Nanobody substitutions against a Chloroflexota YlxR family protein

A proline in a target loop, flanked by side chains from all three CDRs of the starting nanobody, was the landmark of this site on the YlxR family protein from a Chloroflexota bacterium. All structures and binding outcomes here were computed predictions, not measurements.

Target sequence: MVLGGARGGPPRKHPVRSCVACRTARDKRELVRIVRTPDRRVVIDPTGRVAGRGAYLCADGSCWKVALQKGTITRALSTQLPPELVEHLNAGPVAREQGLGD

Starting nanobody: EVQLQASGGGFVQPGGSLRLSCAASGSISNLGAVGWFRQAPGKEREFVSAITTVGETESYYADSVKGRFTISRDNSKNTVYLQMNSLRAEDTATYYCAPIYRSGNRFRAIYWGQGTQVTVSS

Numbering runs sequentially along each chain, not by an antibody scheme, and residues belong to the binder unless marked as the target's. Each step was compared with the reference, the best design up to that point.

Step 1. In CDR1, p.Gly32Val replaced a glycine grazing target Val43 and Pro46, and p.Ala33Gly an alanine resting on that proline. The model reported impaired binding, and no reliable pose emerged. Crowding at position 32 or lost packing at 33 could have been responsible.

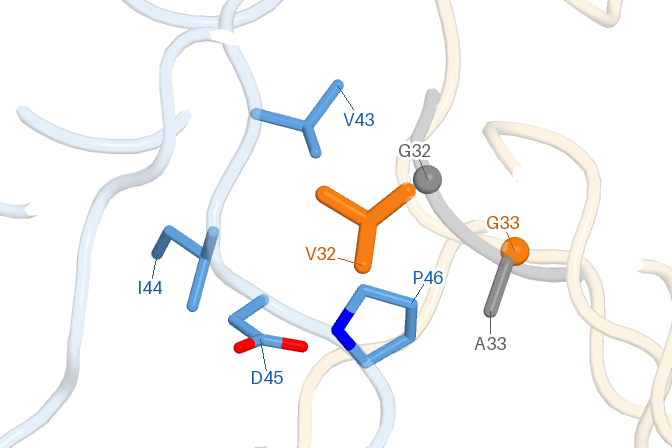
Substitutions p.Gly32Val and p.Ala33Gly overlaid on the reference pose near target Val43 and Pro46, with old side chains gray, new ones orange and target residues blue. Only one of the repeated predictions is pictured each time, with dashes for its possible hydrogen bonds; the text goes by what most predictions agree on, which may be fewer bonds.

Step 2. The substitution p.Asn30Ser shortened a CDR1 residue that hydrogen-bonded to target Arg41 and lay against target Glu84, while p.Phe107Leu changed a CDR3 residue skimming target Pro46, Gly99 and Leu100. According to the model, the pair likely diminished binding greatly. The complex was uncertain; serine may have been too short to span asparagine's partners.

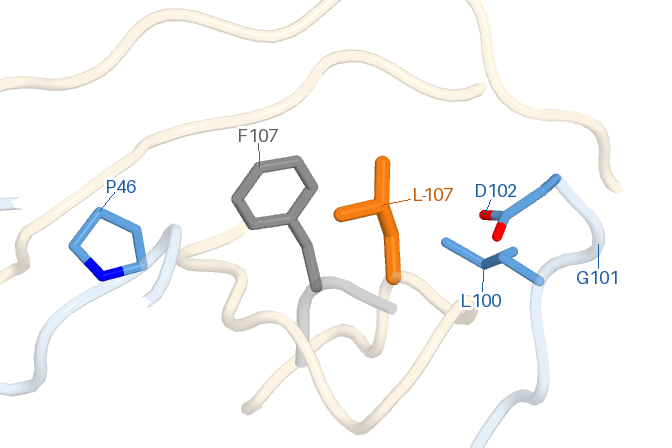
Substitution p.Phe107Leu near target Pro46 and Leu100.

Step 3. CDR3 received p.Tyr101Leu, p.Phe107Asn and p.Arg108Tyr. Tyr101 had packed against target Val32, Ile44, His88 and Val94 and hydrogen-bonded to the last one's backbone; the other two made only glancing contacts. In this model, the binder appeared far worse at binding. No dependable pose resulted, plausibly because leucine filled the hydrophobic patch less well than a ring.

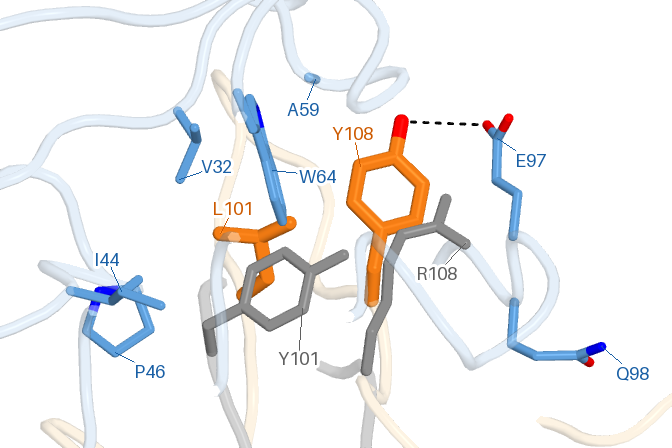
Substitutions p.Tyr101Leu and p.Arg108Tyr with target Val32, Ile44, Trp64 and Glu97.

Step 4. Here p.Tyr101Phe removed the hydroxyl from that same ring, and p.Asn105Gly trimmed a CDR3 residue brushing target Asp102. The variant was a better predicted binder and became the reference. Phe101 packed against target Val32, Ile44, Trp64 and Pro93, giving up the hydrogen bond to target Val94, while Leu31 and Pro99 reached target His88. A purely nonpolar ring probably suited the patch, although Gly105 may have contributed.

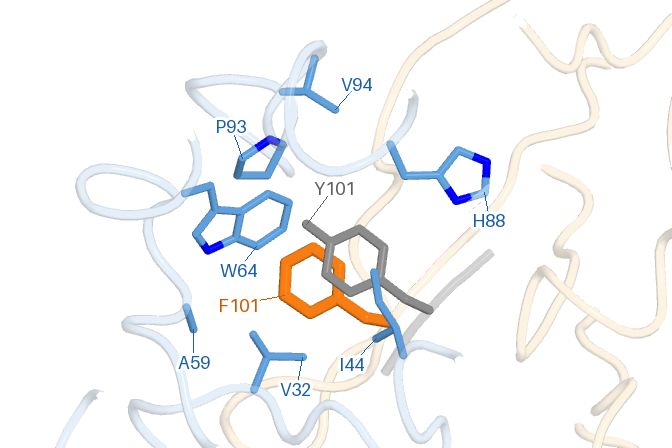
Substitution p.Tyr101Phe among target Val32, Ile44, Trp64 and Pro93.

Step 5. The substitutions were p.Gly32Ile, lightly touching target Val43, Ile44 and Pro46 beforehand, and p.Arg102Ile, at a CDR3 residue now only grazing that proline. The prediction was severely impaired binding, with no trustworthy pose. A branched side chain may not have fitted where glycine approached the target.

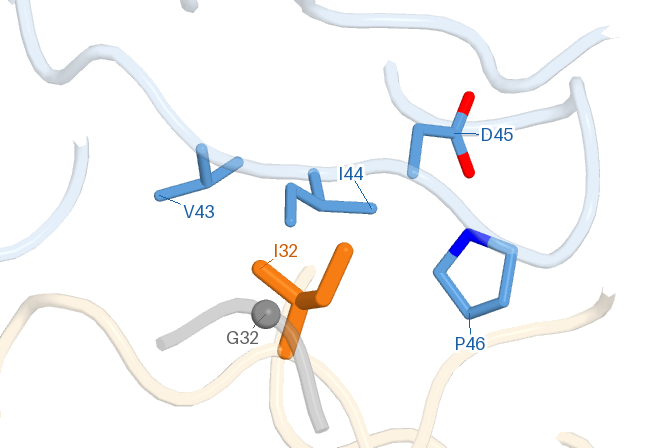
Substitution p.Gly32Ile beside target Val43, Ile44 and Pro46.

Step 6. In CDR1, p.Leu31Val shortened a residue packed on target His88, and p.Gly32Tyr put a ring at the glycine near target Pro46. The model suggested that binding likely fell sharply. It could not place the binder reliably, perhaps owing to bulk at position 32 or reduced reach at 31.

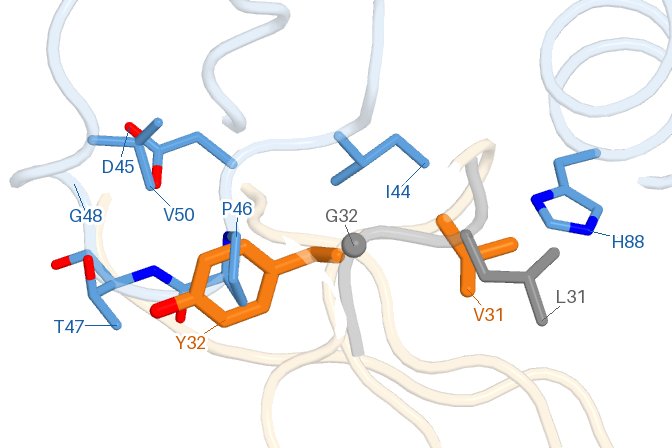
Substitutions p.Leu31Val and p.Gly32Tyr overlaid on the reference pose near target Pro46 and His88.

Step 7. This step combined p.Ser27Tyr, p.Gly105Lys and p.Ile110Asp. Ser27 and Gly105 had skimmed target Glu84 and Asp102, respectively; CDR3's Ile110 had packed on target His88 and formed a backbone hydrogen bond with target Val94. The modelled binder appeared much worse at binding, and its pose was unresolved. Burying a carboxylate in place of isoleucine was one likely cost.

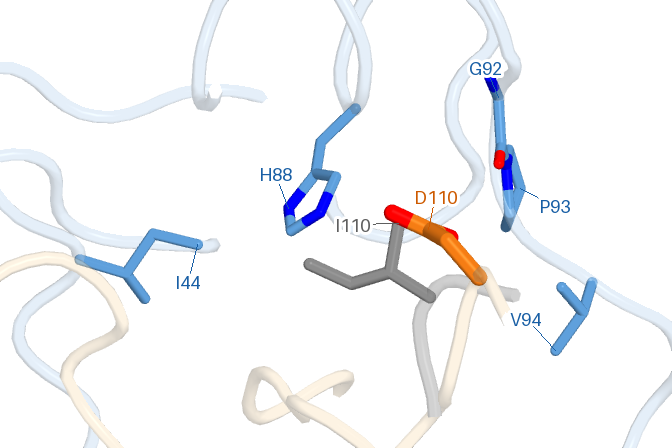
Substitution p.Ile110Asp near target Ile44, His88 and Val94.

Step 8. In CDR2, p.Thr52Ser removed a methyl from a residue against target Pro46, while p.Phe101His changed the ring contacting target Val32, Ile44, Trp64 and Pro93. The variant was computed to be a far worse binder than the reference. No credible pose formed. Polar histidine probably matched the greasy patch poorly, and serine offered the proline less surface.

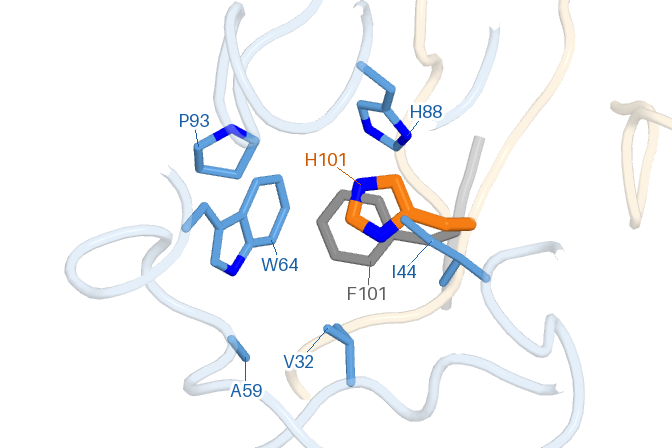
Substitution p.Phe101His among target Val32, Ile44, Trp64 and Pro93.

Step 9. The substitution p.Val54Arg altered a CDR2 residue packed on target Val43, Pro46 and Val50, and p.Gly104Asp a CDR3 glycine hydrogen-bonded to target Arg29, backbone to backbone. The model returned strongly impaired binding without a settled pose. Arginine would have brought charge to a nonpolar surface near target Arg41, and aspartate may have restricted the loop.

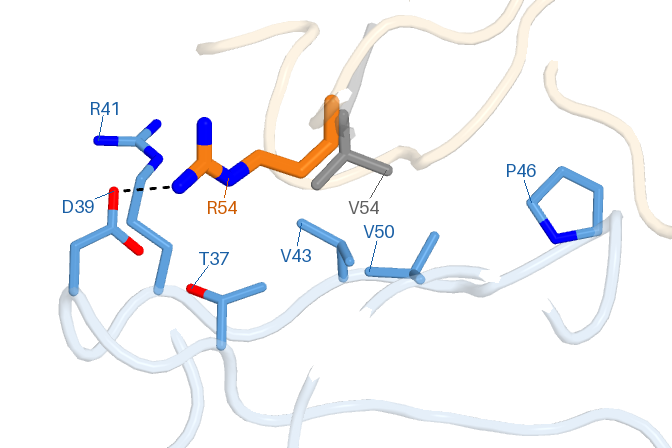
Substitution p.Val54Arg near target Arg41, Val43, Pro46 and Val50.

Step 10. Next, p.Gly32Tyr, at the glycine near target Pro46, was paired with p.Ile110Ser, at the isoleucine on target His88. By the model's account, these likely weakened binding greatly. Placement was uncertain, consistent with either crowding at position 32 or lost packing at 110.

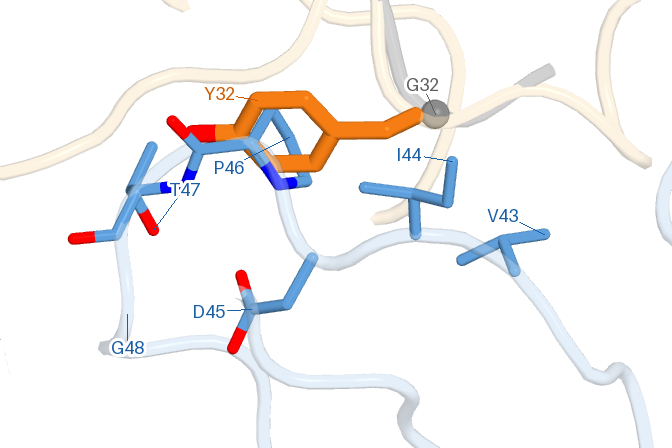
Substitution p.Gly32Tyr overlaid on the reference pose beside target Ile44 and Pro46.

Step 11. The substitutions were p.Glu58Leu, at CDR2's salt bridge to target Arg49; p.Gly104Asp, at the backbone link to target Arg29; and p.Phe107Arg, at a residue with no lasting contact. In the model, the binder appeared far worse at binding and lacked a reliable pose. Leucine could not keep the salt bridge, one possible cause among three.

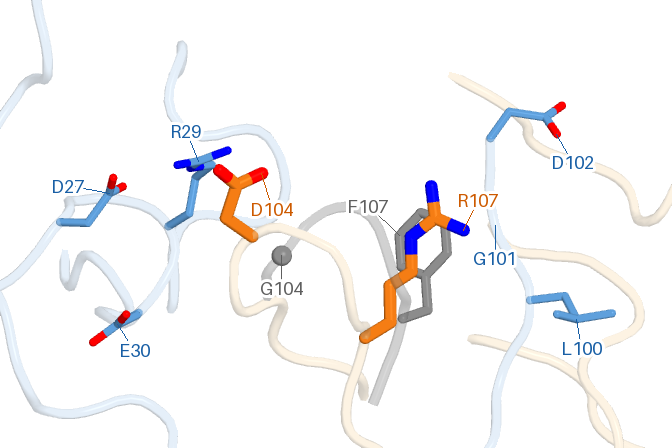
Substitutions p.Gly104Asp and p.Phe107Arg overlaid on the reference pose near target Arg29 and Asp102.

Step 12. Here p.Thr52Asn and p.Ile110Tyr replaced residues packed on target Pro46 and His88, respectively, and p.Arg106Asn one brushing target Gly99 and Leu100. The variant was a much poorer predicted binder than the reference. With no dependable complex, the cause remained open, though a polar amide may have suited the proline badly.

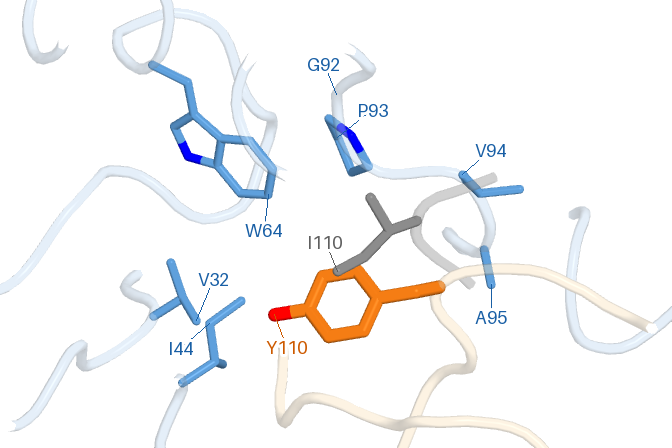
Substitution p.Ile110Tyr near target Ile44, Trp64 and Val94.

Step 13. In CDR1, p.Ser29Ala changed a residue that lay on target Arg41 and bonded to it through the backbone; in CDR3, p.Arg106Leu replaced the arginine skimming target Gly99 and Leu100. The model gave greatly improved binding, making this the reference. The pose shifted: Ala29 kept only the packing, and Leu106 had no steady contact. Asn30 regained a hydrogen bond to target Arg41 that it had lost in step 4, Glu1 bonded to target Gln98, and framework Arg45 paired with target Glu97. The benefit may have come from this reseating, but neither substitution could be credited alone.

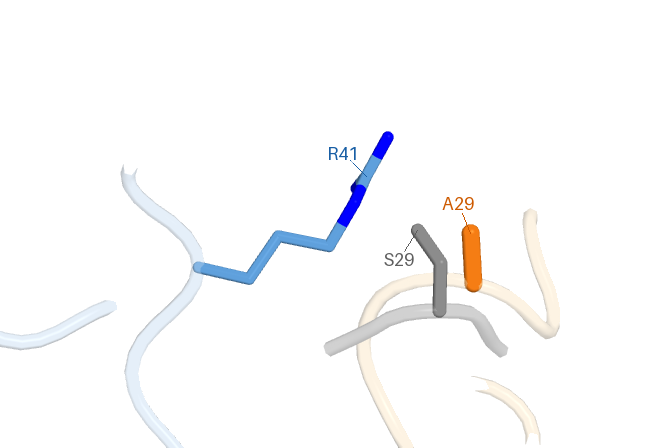
Substitution p.Ser29Ala beside target Arg41.

Step 14. This step joined p.Thr52Ser, p.Ile110Trp and p.Tyr111Arg. Thr52 had rested on target Pro46, Ile110 on target His88, and CDR3's Tyr111 on target Arg96 and Gln98. The model indicated that binding likely dropped steeply, and offered no reliable pose. Disturbing three packing contacts together may have been too much.

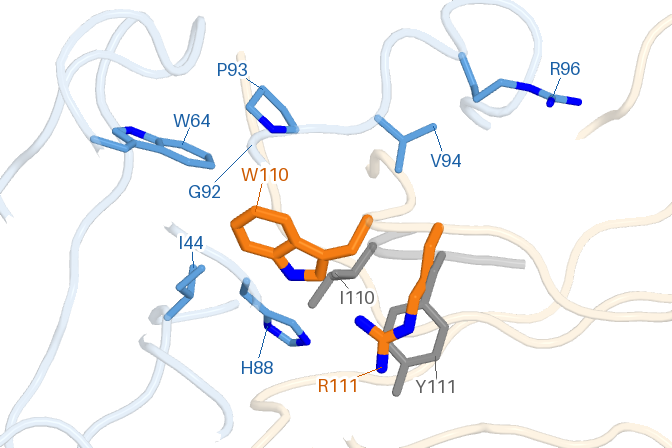
Substitutions p.Ile110Trp and p.Tyr111Arg near target Trp64, His88 and Arg96.

Step 15. Only p.Ile110Trp and p.Tyr111Arg were made, at the contacts with target His88 and with target Arg96 and Gln98. The modelled binder appeared far worse at binding. Trp110 reached target Ile44, Trp64, His88 and Gly92, Arg111 hydrogen-bonded to that histidine, and Glu1 lost target Gln98. The indole may have crowded the patch used by Phe101. Unlike step 14, a pose survived, suggesting that Thr52 helped hold it.

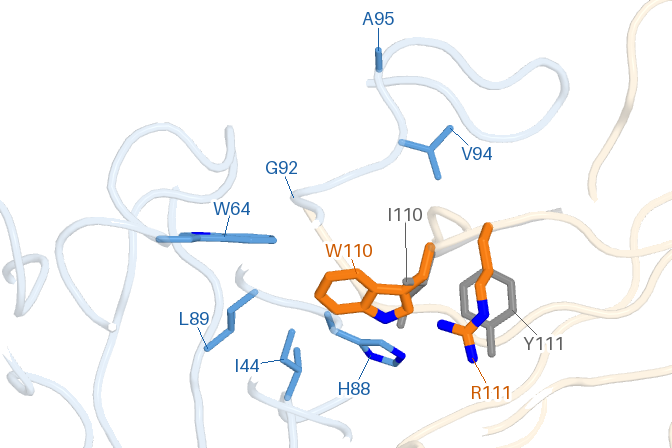
Substitutions p.Ile110Trp and p.Tyr111Arg with target Ile44, Trp64, His88 and Gly92.

Step 16. The pair p.Thr52Ser and p.Ile110Trp changed the residues on target Pro46 and His88. The variant was predicted to bind far worse than the reference. Ser52 only grazed the proline, and Val54 stopped packing on it. Trp110 lay against target Ile44, Trp64 and His88 while Phe101 lost the latter two, suggesting competition between the rings.

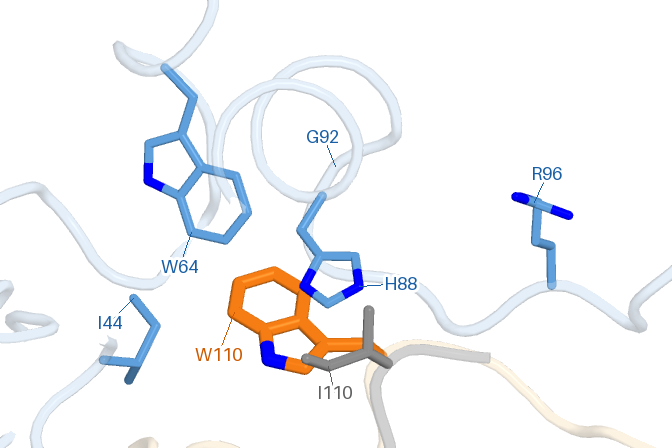
Substitution p.Ile110Trp beside target Ile44, Trp64 and His88.

Step 17. Here p.Ala33Ser, at a residue by then only brushing target Pro46, accompanied p.Tyr111Arg, at the ring on target Arg96 and Gln98. The computed result was heavily impaired binding. Ser33 packed on the proline, and Arg111 formed a salt bridge with target Glu87 and a hydrogen bond to target His88. However, the pose moved and contacts with target Val43, Glu97 and Gln98 disappeared, which may have outweighed those gains.

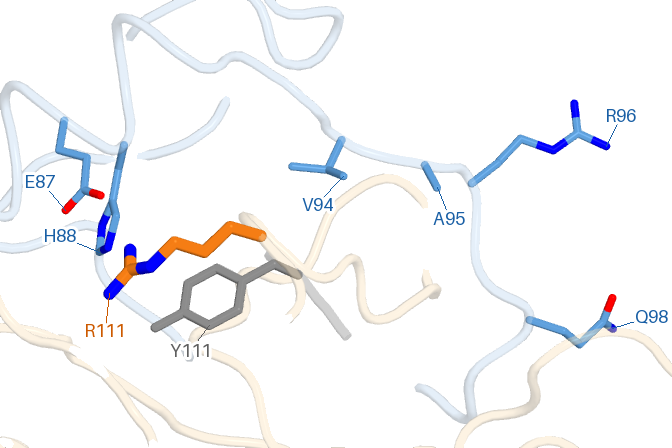
Substitution p.Tyr111Arg near target Glu87, His88, Arg96 and Gln98.

Step 18. The substitutions p.Ala33Ser, p.Ile110Trp and p.Tyr111Arg were combined, replacing a light touch on target Pro46 and the packing on target His88, Arg96 and Gln98. According to the model, they likely enhanced binding, and the variant became the reference. Trp110 now lay on target Glu87 and His88 and hydrogen-bonded to the histidine, apparently leaving the hydrophobic patch to Phe101. Arg111 formed a salt bridge with target Glu87, and Ala109 a backbone hydrogen bond with target Ala95. Comparison with steps 15 and 17 showed that Ser33 and Trp110 were each needed in this combination, although Ser33's faint contact with the proline did not explain its effect.

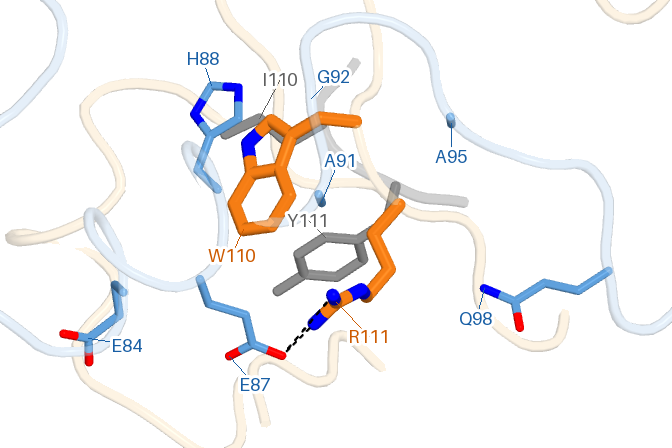
Substitutions p.Ile110Trp and p.Tyr111Arg with target Glu87, His88 and Ala95.

Step 19. The substitutions were p.Ser27Thr, at a residue skimming target Arg41 and Glu84; p.Ser103Ala, at one skimming target Ala59; and p.Leu106Arg, at one without steady contact. In this model, the binder appeared much worse at binding. The new side chains touched little, but Asn30 and Leu31 lost packing on target Glu84, and Thr52 on target Pro46. Restoring Arg106 may have undone part of step 13, though it was not tested alone.

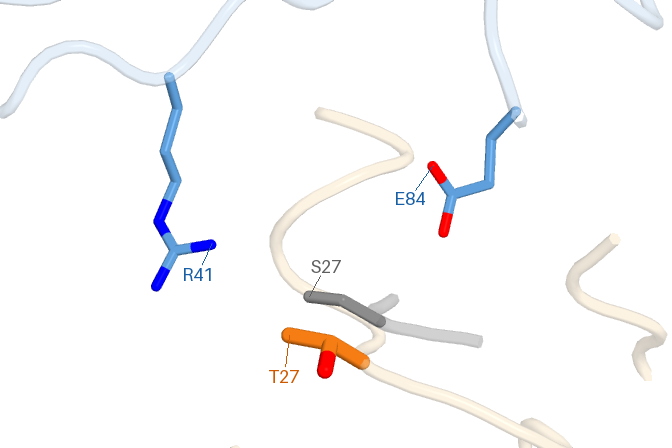
Substitution p.Ser27Thr near target Arg41 and Glu84.

The best design came from step 18 and was predicted to bind far better than the start, with a confidently modelled interface. It carried p.Ser29Ala, p.Ala33Ser, p.Tyr101Phe, p.Asn105Gly, p.Arg106Leu, p.Ile110Trp and p.Tyr111Arg.

Final nanobody: EVQLQASGGGFVQPGGSLRLSCAASGSIANLGSVGWFRQAPGKEREFVSAITTVGETESYYADSVKGRFTISRDNSKNTVYLQMNSLRAEDTATYYCAPIFRSGGLFRAWRWGQGTQVTVSS

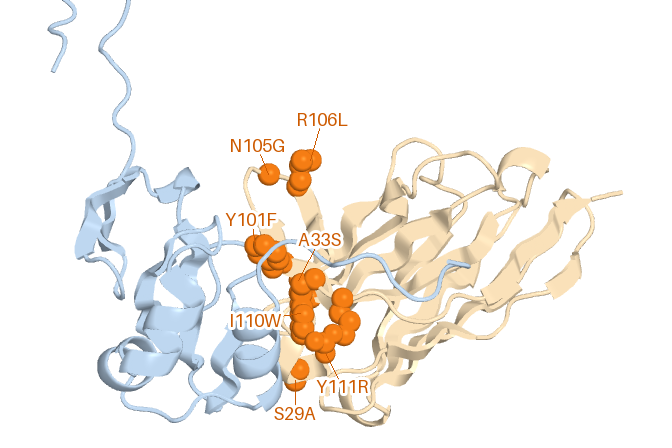
The final complex, with the target pale blue, the binder pale orange and side chains differing from the start as orange spheres.

The predictions favored a nonpolar aromatic ring at position 101, against target Val32, Ile44, Trp64, His88 and Pro93. Around target Pro46 they favored compact residues: Thr52 and Val54 for packing, with glycine kept at 32. Polar anchors flanked this core, Asn30 bonding to target Arg41 and Glu84, and Glu58 pairing with target Arg49. On the helix bearing target Glu87 and His88, they favored Trp110 and positively charged Arg111, but only together and with Ser33. Ala29 and Leu106 were best kept as a pair.

Changes to avoid, mostly inferred from combined substitutions, were bulk at 32, leucine or histidine at 101, serine or asparagine at 52, charge at 54, aspartate at 104 and small polar residues at 110.